The target is a DUF6922 domain-containing protein from Candidatus Shapirobacteria, or possibly one domain of it. The site is mostly helical, with nonpolar side chains among acidic and polar ones, and the binder is an antibody Fv.

Target: MGLPKFFQSCFPSYDLTRLNIKKDKNLIVTQILNFGTEKEIEWLGKNYSQEEIEEVVRFPISGMWMKSVLLYWLNIFGIKISQNNLGKAIINLNSI

Starting Fv: VH: QVQLQQSGPELEKPGASVKISCKASGYTFFFYAANWVKQSHGKSLEWIGLIFRYKGYTSYNQKFRGKATLTVDKSSSTAYMDLLSLTSEDSAVYFCARPQNPSTSLAYWGSGTPVTVSS VL: DIELTQSPAIMSASPGEKVTMTCSASSSVDDIHWYQQKSGTSPKRWIYDTSNLASGVPGRFSGSGSGNSYSLTISSVEAEDDATYYCQQGSNFKYTFGSGTKVEIK

A model of the two together, with the target as the first chain:
Amino acid sequence: MGLPKFFQSCFPSYDLTRLNIKKDKNLIVTQILNFGTEKEIEWLGKNYSQEEIEEVVRFPISGMWMKSVLLYWLNIFGIKISQNNLGKAIINLNSI
Amino acid sequence: QVQLQQSGPELEKPGASVKISCKASGYTFFFYAANWVKQSHGKSLEWIGLIFRYKGYTSYNQKFRGKATLTVDKSSSTAYMDLLSLTSEDSAVYFCARPQNPSTSLAYWGSGTPVTVSS
Amino acid sequence: DIELTQSPAIMSASPGEKVTMTCSASSSVDDIHWYQQKSGTSPKRWIYDTSNLASGVPGRFSGSGSGNSYSLTISSVEAEDDATYYCQQGSNFKYTFGSGTKVEIK
Repeated sequence: MGLPKFFQSCFPSYDLTRLNIKKDKNLIVTQILNFGTEKEIEWLGKNYSQEEIEEVVRFPISGMWMKSVLLYWLNIFGIKISQNNLGKAIINLNSI
Repeated sequence: QVQLQQSGPELEKPGASVKISCKASGYTFFFYAANWVKQSHGKSLEWIGLIFRYKGYTSYNQKFRGKATLTVDKSSSTAYMDLLSLTSEDSAVYFCARPQNPSTSLAYWGSGTPVTVSS
Repeated sequence: DIELTQSPAIMSASPGEKVTMTCSASSSVDDIHWYQQKSGTSPKRWIYDTSNLASGVPGRFSGSGSGNSYSLTISSVEAEDDATYYCQQGSNFKYTFGSGTKVEIK
């Protein structure tokens, strides 16, 4: 199952037609929460449960999060994570 | 199209309480906070607080703790604000507002609910 | 709490003039947002994330700044710009509005 074409800006290095809503959940949720507009975020809520979305924020993919965005969603969901796990999740531009 | 419909004008006596509402339409994913803002006649904007529809998380301006209580009804997509122990200083227009994206800017505003507390 | 100080409180301008207003924060913030409010109406988001114009906002408006110091500039004012402009920040979900700059167009 591919994502609609209007998501391409959320996935600059990906072929949307090859992303699978079930298998690629953690990536899809992560990228939409980081880069999505209201349209993409509404799509997210229609396609995943709140528990699924919360879990992605609770266990953030290493190196994939903008700091301000992750802090925003952690606060919205009332989730606390360690400073170590927060640091691992943040995009590290110095190691390109 | 996102719209925020606020309840109509309120006229109350000192010491009373009032509950005003802000109903969202245009289908909004429940990740967006409902914000409340006070504006007394001829005065600047004062942020009262926010509430997240999803889990009811709240944040308040300290000035309004004990004065304002924010709640939500998920089934009707309605945010509420209770103002307690009204005085003439509570006379104002009260706006609800929400962001467009997960940001701190307030993209959408209601038309305001006038509250008048007569002496 | 972070306080926002807007300056000037009131300014007058003739059509075609360049005007600049400032918003100073008591502590560093990531971004400042700006709202236009005309008498008797709700505020409208005007500039968000410091420099992005909201939909429908004329190109004569711009925003800039970082840290504690932010500004809104109108390159060539028009009569319709007669309004009050408020800045706002939202660090740690504790929002603050500035006291406003009233722009009066002659």

All structures and binding outcomes here are computed, and none has been measured. H: and L: mark the heavy and light chains, numbered sequentially rather than by an antibody scheme; unprefixed residues are the target's. The reference is the best design so far, initially the starting Fv.

The first design combines H:T28Y in CDR-H1, H:K55Q in CDR-H2 and H:P102I in CDR-H3. The starting Fv has no reliable placement, so the old residues have no assignable partners. Against the target, these swaps make for a worse predicted binder. Its placement is also uncertain, leaving no contacts to explain why.

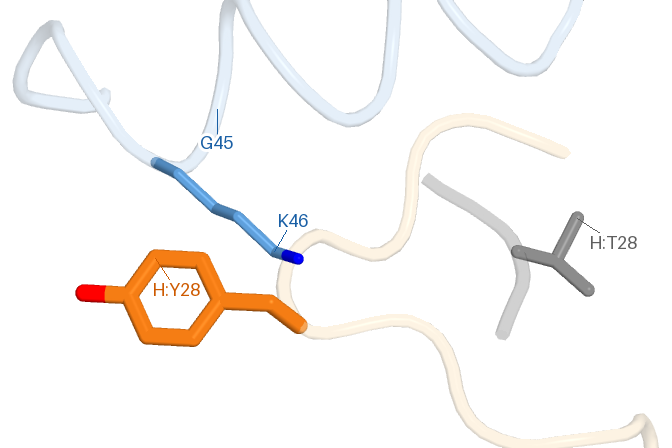
H:T28Y near Gly45 and Lys46, with the old binder overlaid on the new pose, the old side chain gray, the new orange and target residues blue. The close-ups each come from a single predicted structure, whose polar contacts are dashed; some don't hold up in repeat predictions, and the text doesn't count them.

Next, H:F31V and H:Y54N remove rings from CDR-H1 and CDR-H2, again without known partners. With these swaps, binding would probably be compromised. The model still cannot settle on a pose, so the cause stays open.

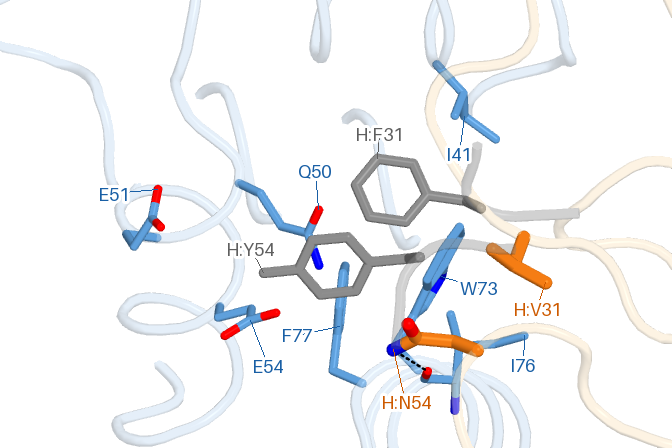
H:F31V and H:Y54N with Ile41, Gln50, Glu54, Trp73 and Phe77.

H:K55S and H:Y57R move a positive charge along CDR-H2 of the same unplaced Fv. Applied to this binder, they are predicted to be greatly beneficial. A defined interface appears: H:Ser55 hydrogen-bonds to the backbone of Asn75 and Ile76, while H:Arg57 lies against Asn75 and Gly78, bonding to the former and to the latter's backbone. Arginine suits a helix end, where carbonyls are often free, and may help fix the pose, though neither swap is tested alone. This becomes the reference.

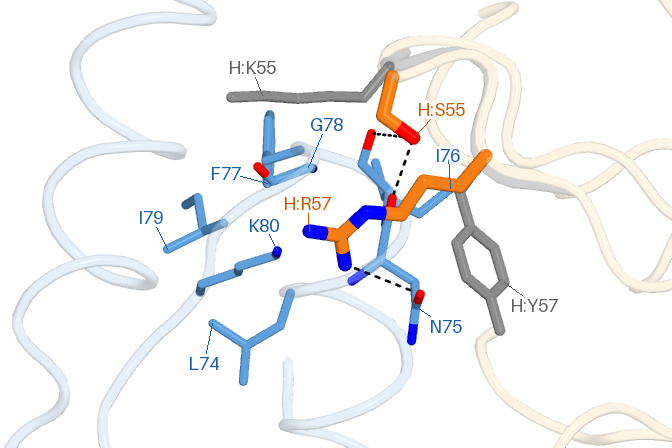
H:K55S and H:Y57R beside Asn75, Ile76 and Gly78, with the old binder overlaid on the new pose.

Then come H:Y54S, H:S55K and H:P102L. H:Tyr54 bonds to Gln50 and rests on Ile76 and Phe77, H:Ser55 makes its backbone bonds, and H:Pro102 sits on Val69, Tyr72 and Trp73. The swaps yield a binder expected to grip more firmly than the reference. H:Ser54 bonds to Gln50, Glu54 and the Phe77 backbone, and H:Lys55 forms a salt bridge with Glu54, despite nearby Arg58. H:Leu102 keeps proline's partners and adds a bond from its backbone to Tyr72. Better polar pairing plausibly outweighs losses elsewhere, including H:Tyr32's hold on Glu42. All three carry forward, so serine at H:55 is evidently dispensable.

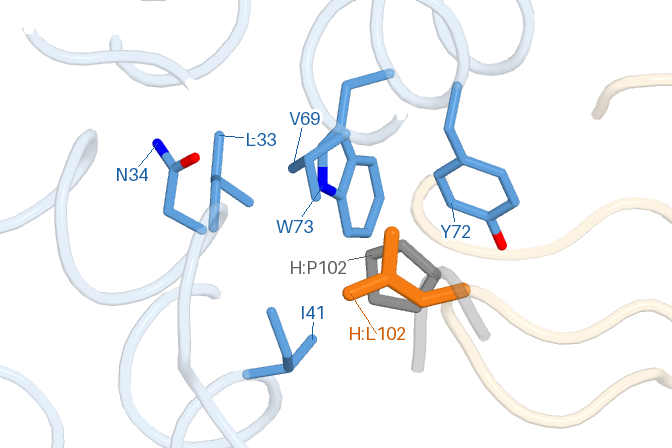
H:P102L among Val69, Tyr72 and Trp73.

The next design carries H:Y27R, H:R57S and, in CDR-L3, L:F93L. H:Tyr27 only grazes Glu42, H:Arg57 bonds to Asn75, and L:Phe93 covers Tyr72, Asn75 and Ile76. The predicted verdict is strongly unfavorable. The pose becomes unreliable, perhaps because both chains shorten their reach toward Asn75 at once.

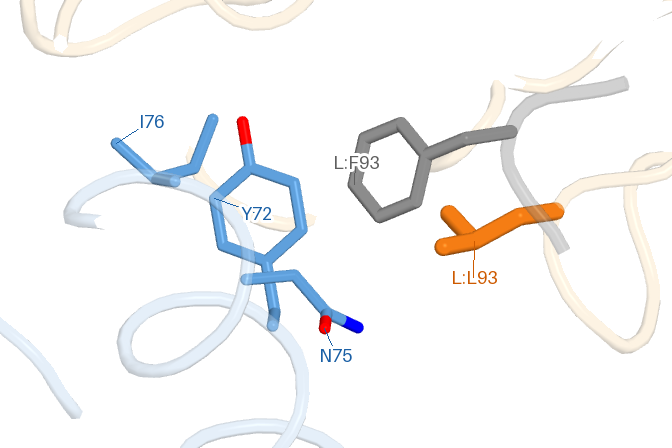
L:F93L beside Tyr72, Asn75 and Ile76.

H:F30L, H:F31V and H:A33K all fall in CDR-H1. H:Phe30 lies on Gln50, Ile53 and Phe77; H:Phe31 nestles among Ile41, Leu44, Gly45, Ile53, Trp73 and Phe77; H:Ala33 brushes Ile76. Introduce these and you get a steep decline in predicted binding. No dependable pose remains. Smaller side chains probably underfill this hydrophobic patch, and lysine would bring charge beside Ile76.

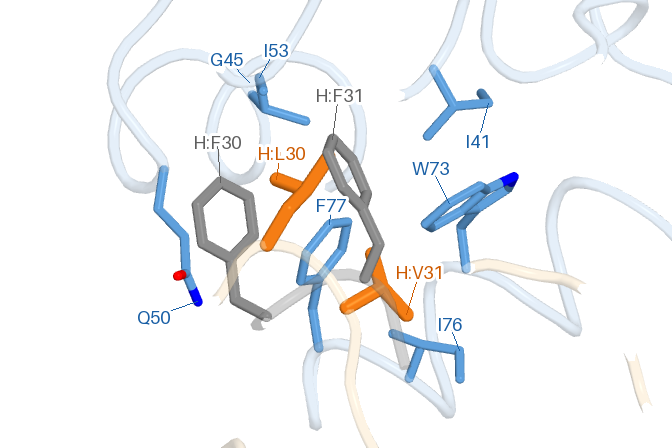
H:F31V and H:F30L with Ile41, Ile53, Trp73 and Phe77.

H:F52Y adds a hydroxyl to a CDR-H2 ring resting on Asn75 and Ile76, while H:L102P restores proline where leucine meets Val69, Tyr72 and Trp73. Together they make for a much worse binder in the model. H:Tyr52 gains a bond to Asn75, but H:Arg57 loses one. H:Pro102 touches only Tyr72 and has no amide hydrogen to donate. Proline reached further in an earlier reference, so its fit seems to depend on its surroundings.

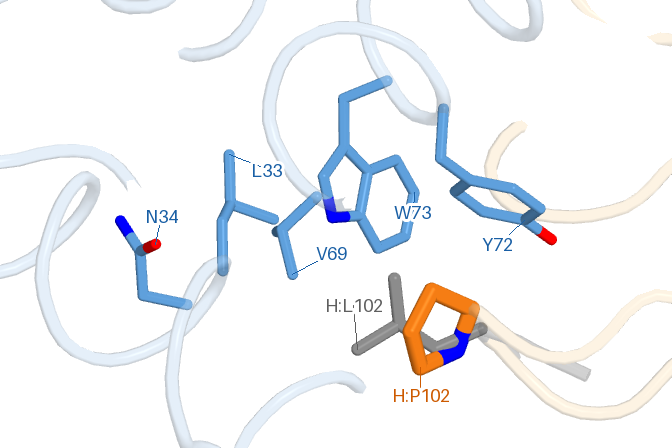
H:L102P with Val69, Tyr72 and Trp73.

H:S54R, H:L102Y and H:S103F enlarge the serine bonded to Gln50 and Glu54, the leucine on Val69, Tyr72 and Trp73, and a serine skimming Tyr72. With these in place, binding would probably be badly compromised. H:Arg54 pairs with Glu54, but H:Lys55 loses that partner and serine's hydrogen bonds go, so the new salt bridge looks like a poor trade. H:Tyr102 misses Trp73, and H:Phe103 finds no lasting contact.

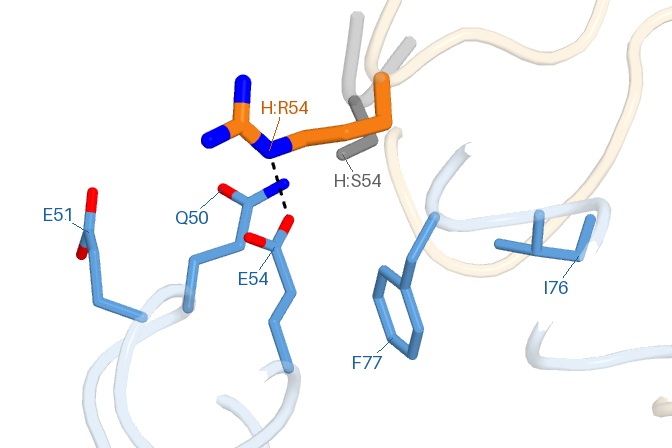
H:S54R with Gln50, Glu54 and Phe77.

H:Y27K, H:F31Y and H:R57W alter the light touch on Glu42, the ring in the hydrophobic patch and the arginine bonded to Asn75. They are predicted to be severely detrimental. The Fv no longer docks convincingly. Burying a hydroxyl may be costly, and tryptophan cannot reproduce arginine's bonding, but these effects are not separated.

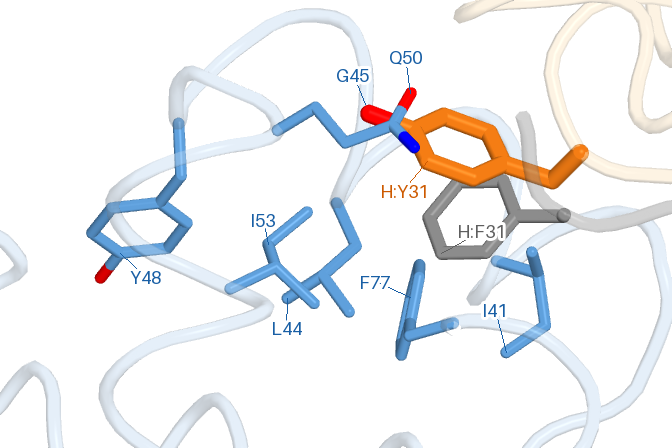
H:F31Y among Ile41, Leu44, Ile53 and Phe77.

H:F30Y and H:F31S change only the neighboring phenylalanines that share Ile53 and Phe77. The resulting binder is expected to grip far less firmly than the reference. Its position is uncertain, and I suspect tiny, polar serine leaves the patch uncovered, though the tyrosine may contribute.

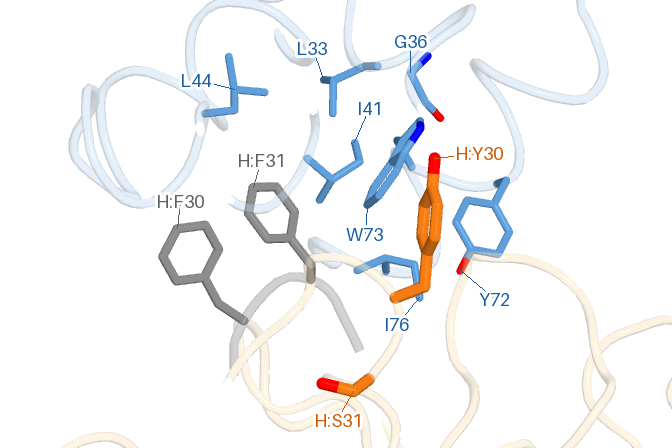
H:F31S and H:F30Y, overlaid on the earlier design's pose, with Ile41, Leu44, Trp73 and Ile76.

Next are H:F31L, H:N101P and L:G90A. H:Phe31 fills its patch, H:Asn101 in CDR-H3 rests on Ile41 and Trp73, and L:Gly90 in CDR-L3 has no regular partner. Here the computed verdict is unfavorable. H:Leu31 reaches only Ile41 and Phe77, H:Pro101 sits on Glu38 and Ile41, and L:Ala90 stays off the target. The H:Lys55 salt bridge goes, while H:Tyr32 and H:Tyr108 gain bonds to Glu42 and Glu38. Leucine seems greasy enough to preserve a pose but too small to replace the ring.

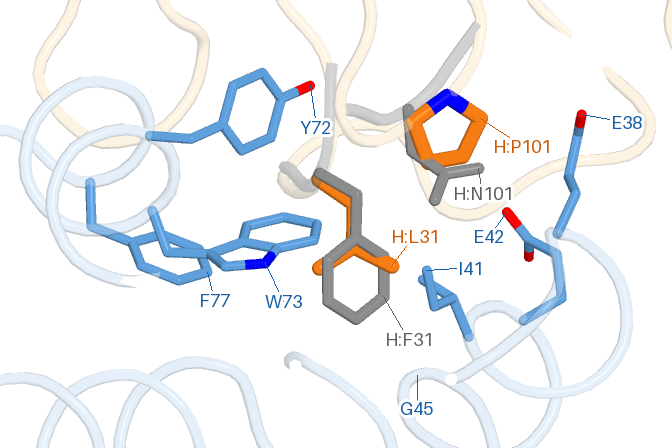
H:F31L and H:N101P with Glu38, Ile41, Trp73 and Phe77.

H:Y27D and H:S54F replace the tyrosine at the edge of Glu42 and the serine bonded to Gln50 and Glu54. Introduce them and predicted binding falls sharply. With no trustworthy pose, I can only suggest that aspartate repels Glu42 or that phenylalanine forfeits serine's bonds. Bulk alone is a doubtful explanation, since an earlier reference accommodates tyrosine at H:54.

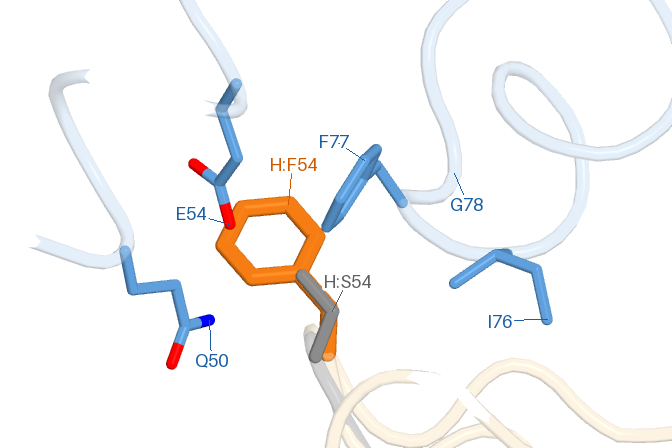
H:S54F with Gln50, Glu54 and Phe77.

H:A34M in CDR-H1, H:R53T in CDR-H2 and L:G90A change residues with no persistent target contact. They make for a better predicted binder. The new side chains also stay off the target; elsewhere H:Asn101 gains a bond to the Gly36 backbone and L:Phe93 leaves Ile76. The contacts do not really explain the gain, which may come from better support of the loops. This is the new reference.

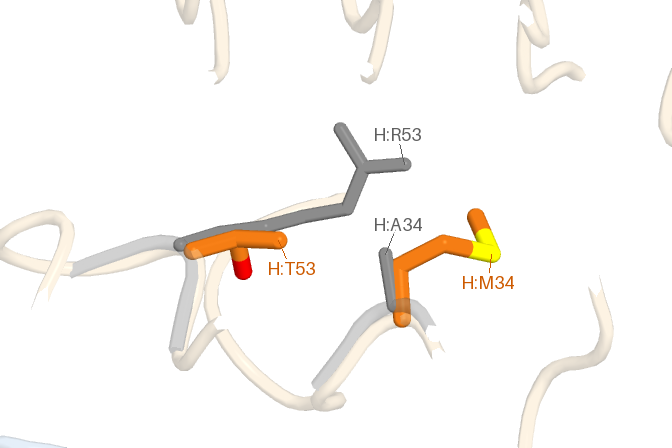
H:A34M and H:R53T, with no target residue close enough to draw.

H:F30G, H:R98K and H:L102Y replace the ring on Gln50, Ile53 and Phe77, the CDR-H3 arginine salt-bridged to Glu38, and the leucine on Val69, Tyr72 and Trp73. With these swaps, binding would probably suffer. H:Gly30 merely brushes Ile76, and H:Lys98 hardly reaches Glu38 despite keeping the charge. H:Tyr102 spreads onto Leu33, Asn34 and Phe35 and bonds to the Asn34 backbone, but this apparently cannot repay the lost ring and salt bridge.

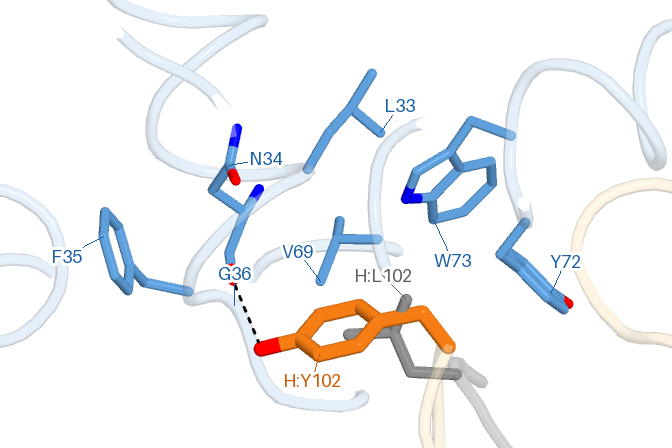
H:L102Y with Leu33, Asn34, Phe35, Val69, Tyr72 and Trp73.

H:R98S and H:L102I address the same Glu38 salt bridge and the same leucine on Val69, Tyr72 and Trp73. They are predicted to be very detrimental. H:Ser98 makes no stable contact, and H:Tyr32 and H:Asn101 also let go of Glu38, although H:Gln100 now touches it. H:Ile102 loses Trp73 and the backbone bond to Tyr72. Both the loosened hold on Glu38 and isoleucine's different branching could matter.

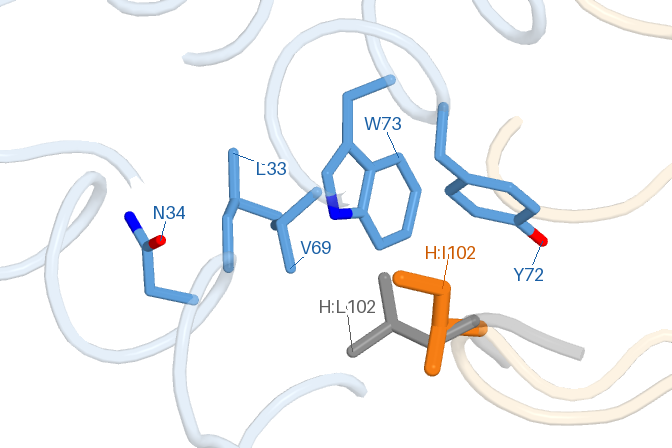
H:L102I with Val69, Tyr72 and Trp73.

The best design overall is therefore the reference carrying H:A34M, H:R53T, H:Y54S, H:Y57R, H:P102L and L:G90A, with H:55 back at lysine. It is predicted to bind far better than the start, with a confidently modelled interface.

Final Fv: VH: QVQLQQSGPELEKPGASVKISCKASGYTFFFYAMNWVKQSHGKSLEWIGLIFTSKGRTSYNQKFRGKATLTVDKSSSTAYMDLLSLTSEDSAVYFCARPQNLSTSLAYWGSGTPVTVSS VL: DIELTQSPAIMSASPGEKVTMTCSASSSVDDIHWYQQKSGTSPKRWIYDTSNLASGVPGRFSGSGSGNSYSLTISSVEAEDDATYYCQQASNFKYTFGSGTKVEIK

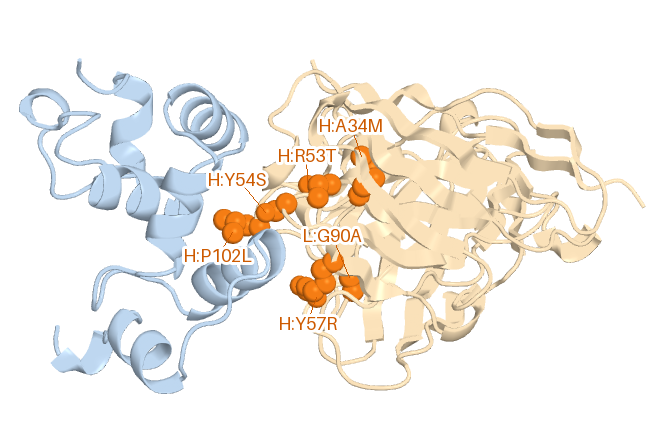
The final complex, with the target pale blue, the binder pale orange and side chains that differ from the start as orange spheres.

Since the swaps come in groups, preferences at single positions remain inferences. The predictions favor a hydrophobic center: phenylalanine at H:31 among Ile41, Leu44, Ile53, Trp73 and Phe77, another beside it at H:30, and leucine at H:102 on Val69, Tyr72 and Trp73. Around Asn75 they favor arginine at H:57, flanked by phenylalanines at H:52 and L:93. The acidic rim suits arginine at H:98 for Glu38 and a small hydroxyl at H:54 beside lysine at H:55 for Glu54, with H:Thr28 bonding to Glu42 and H:Asn101 to Gly36 and Glu38. They disfavor shrinking the central rings or adding hydroxyls to them, replacing the arginines at H:57 and H:98, and making new contacts at the expense of established ones.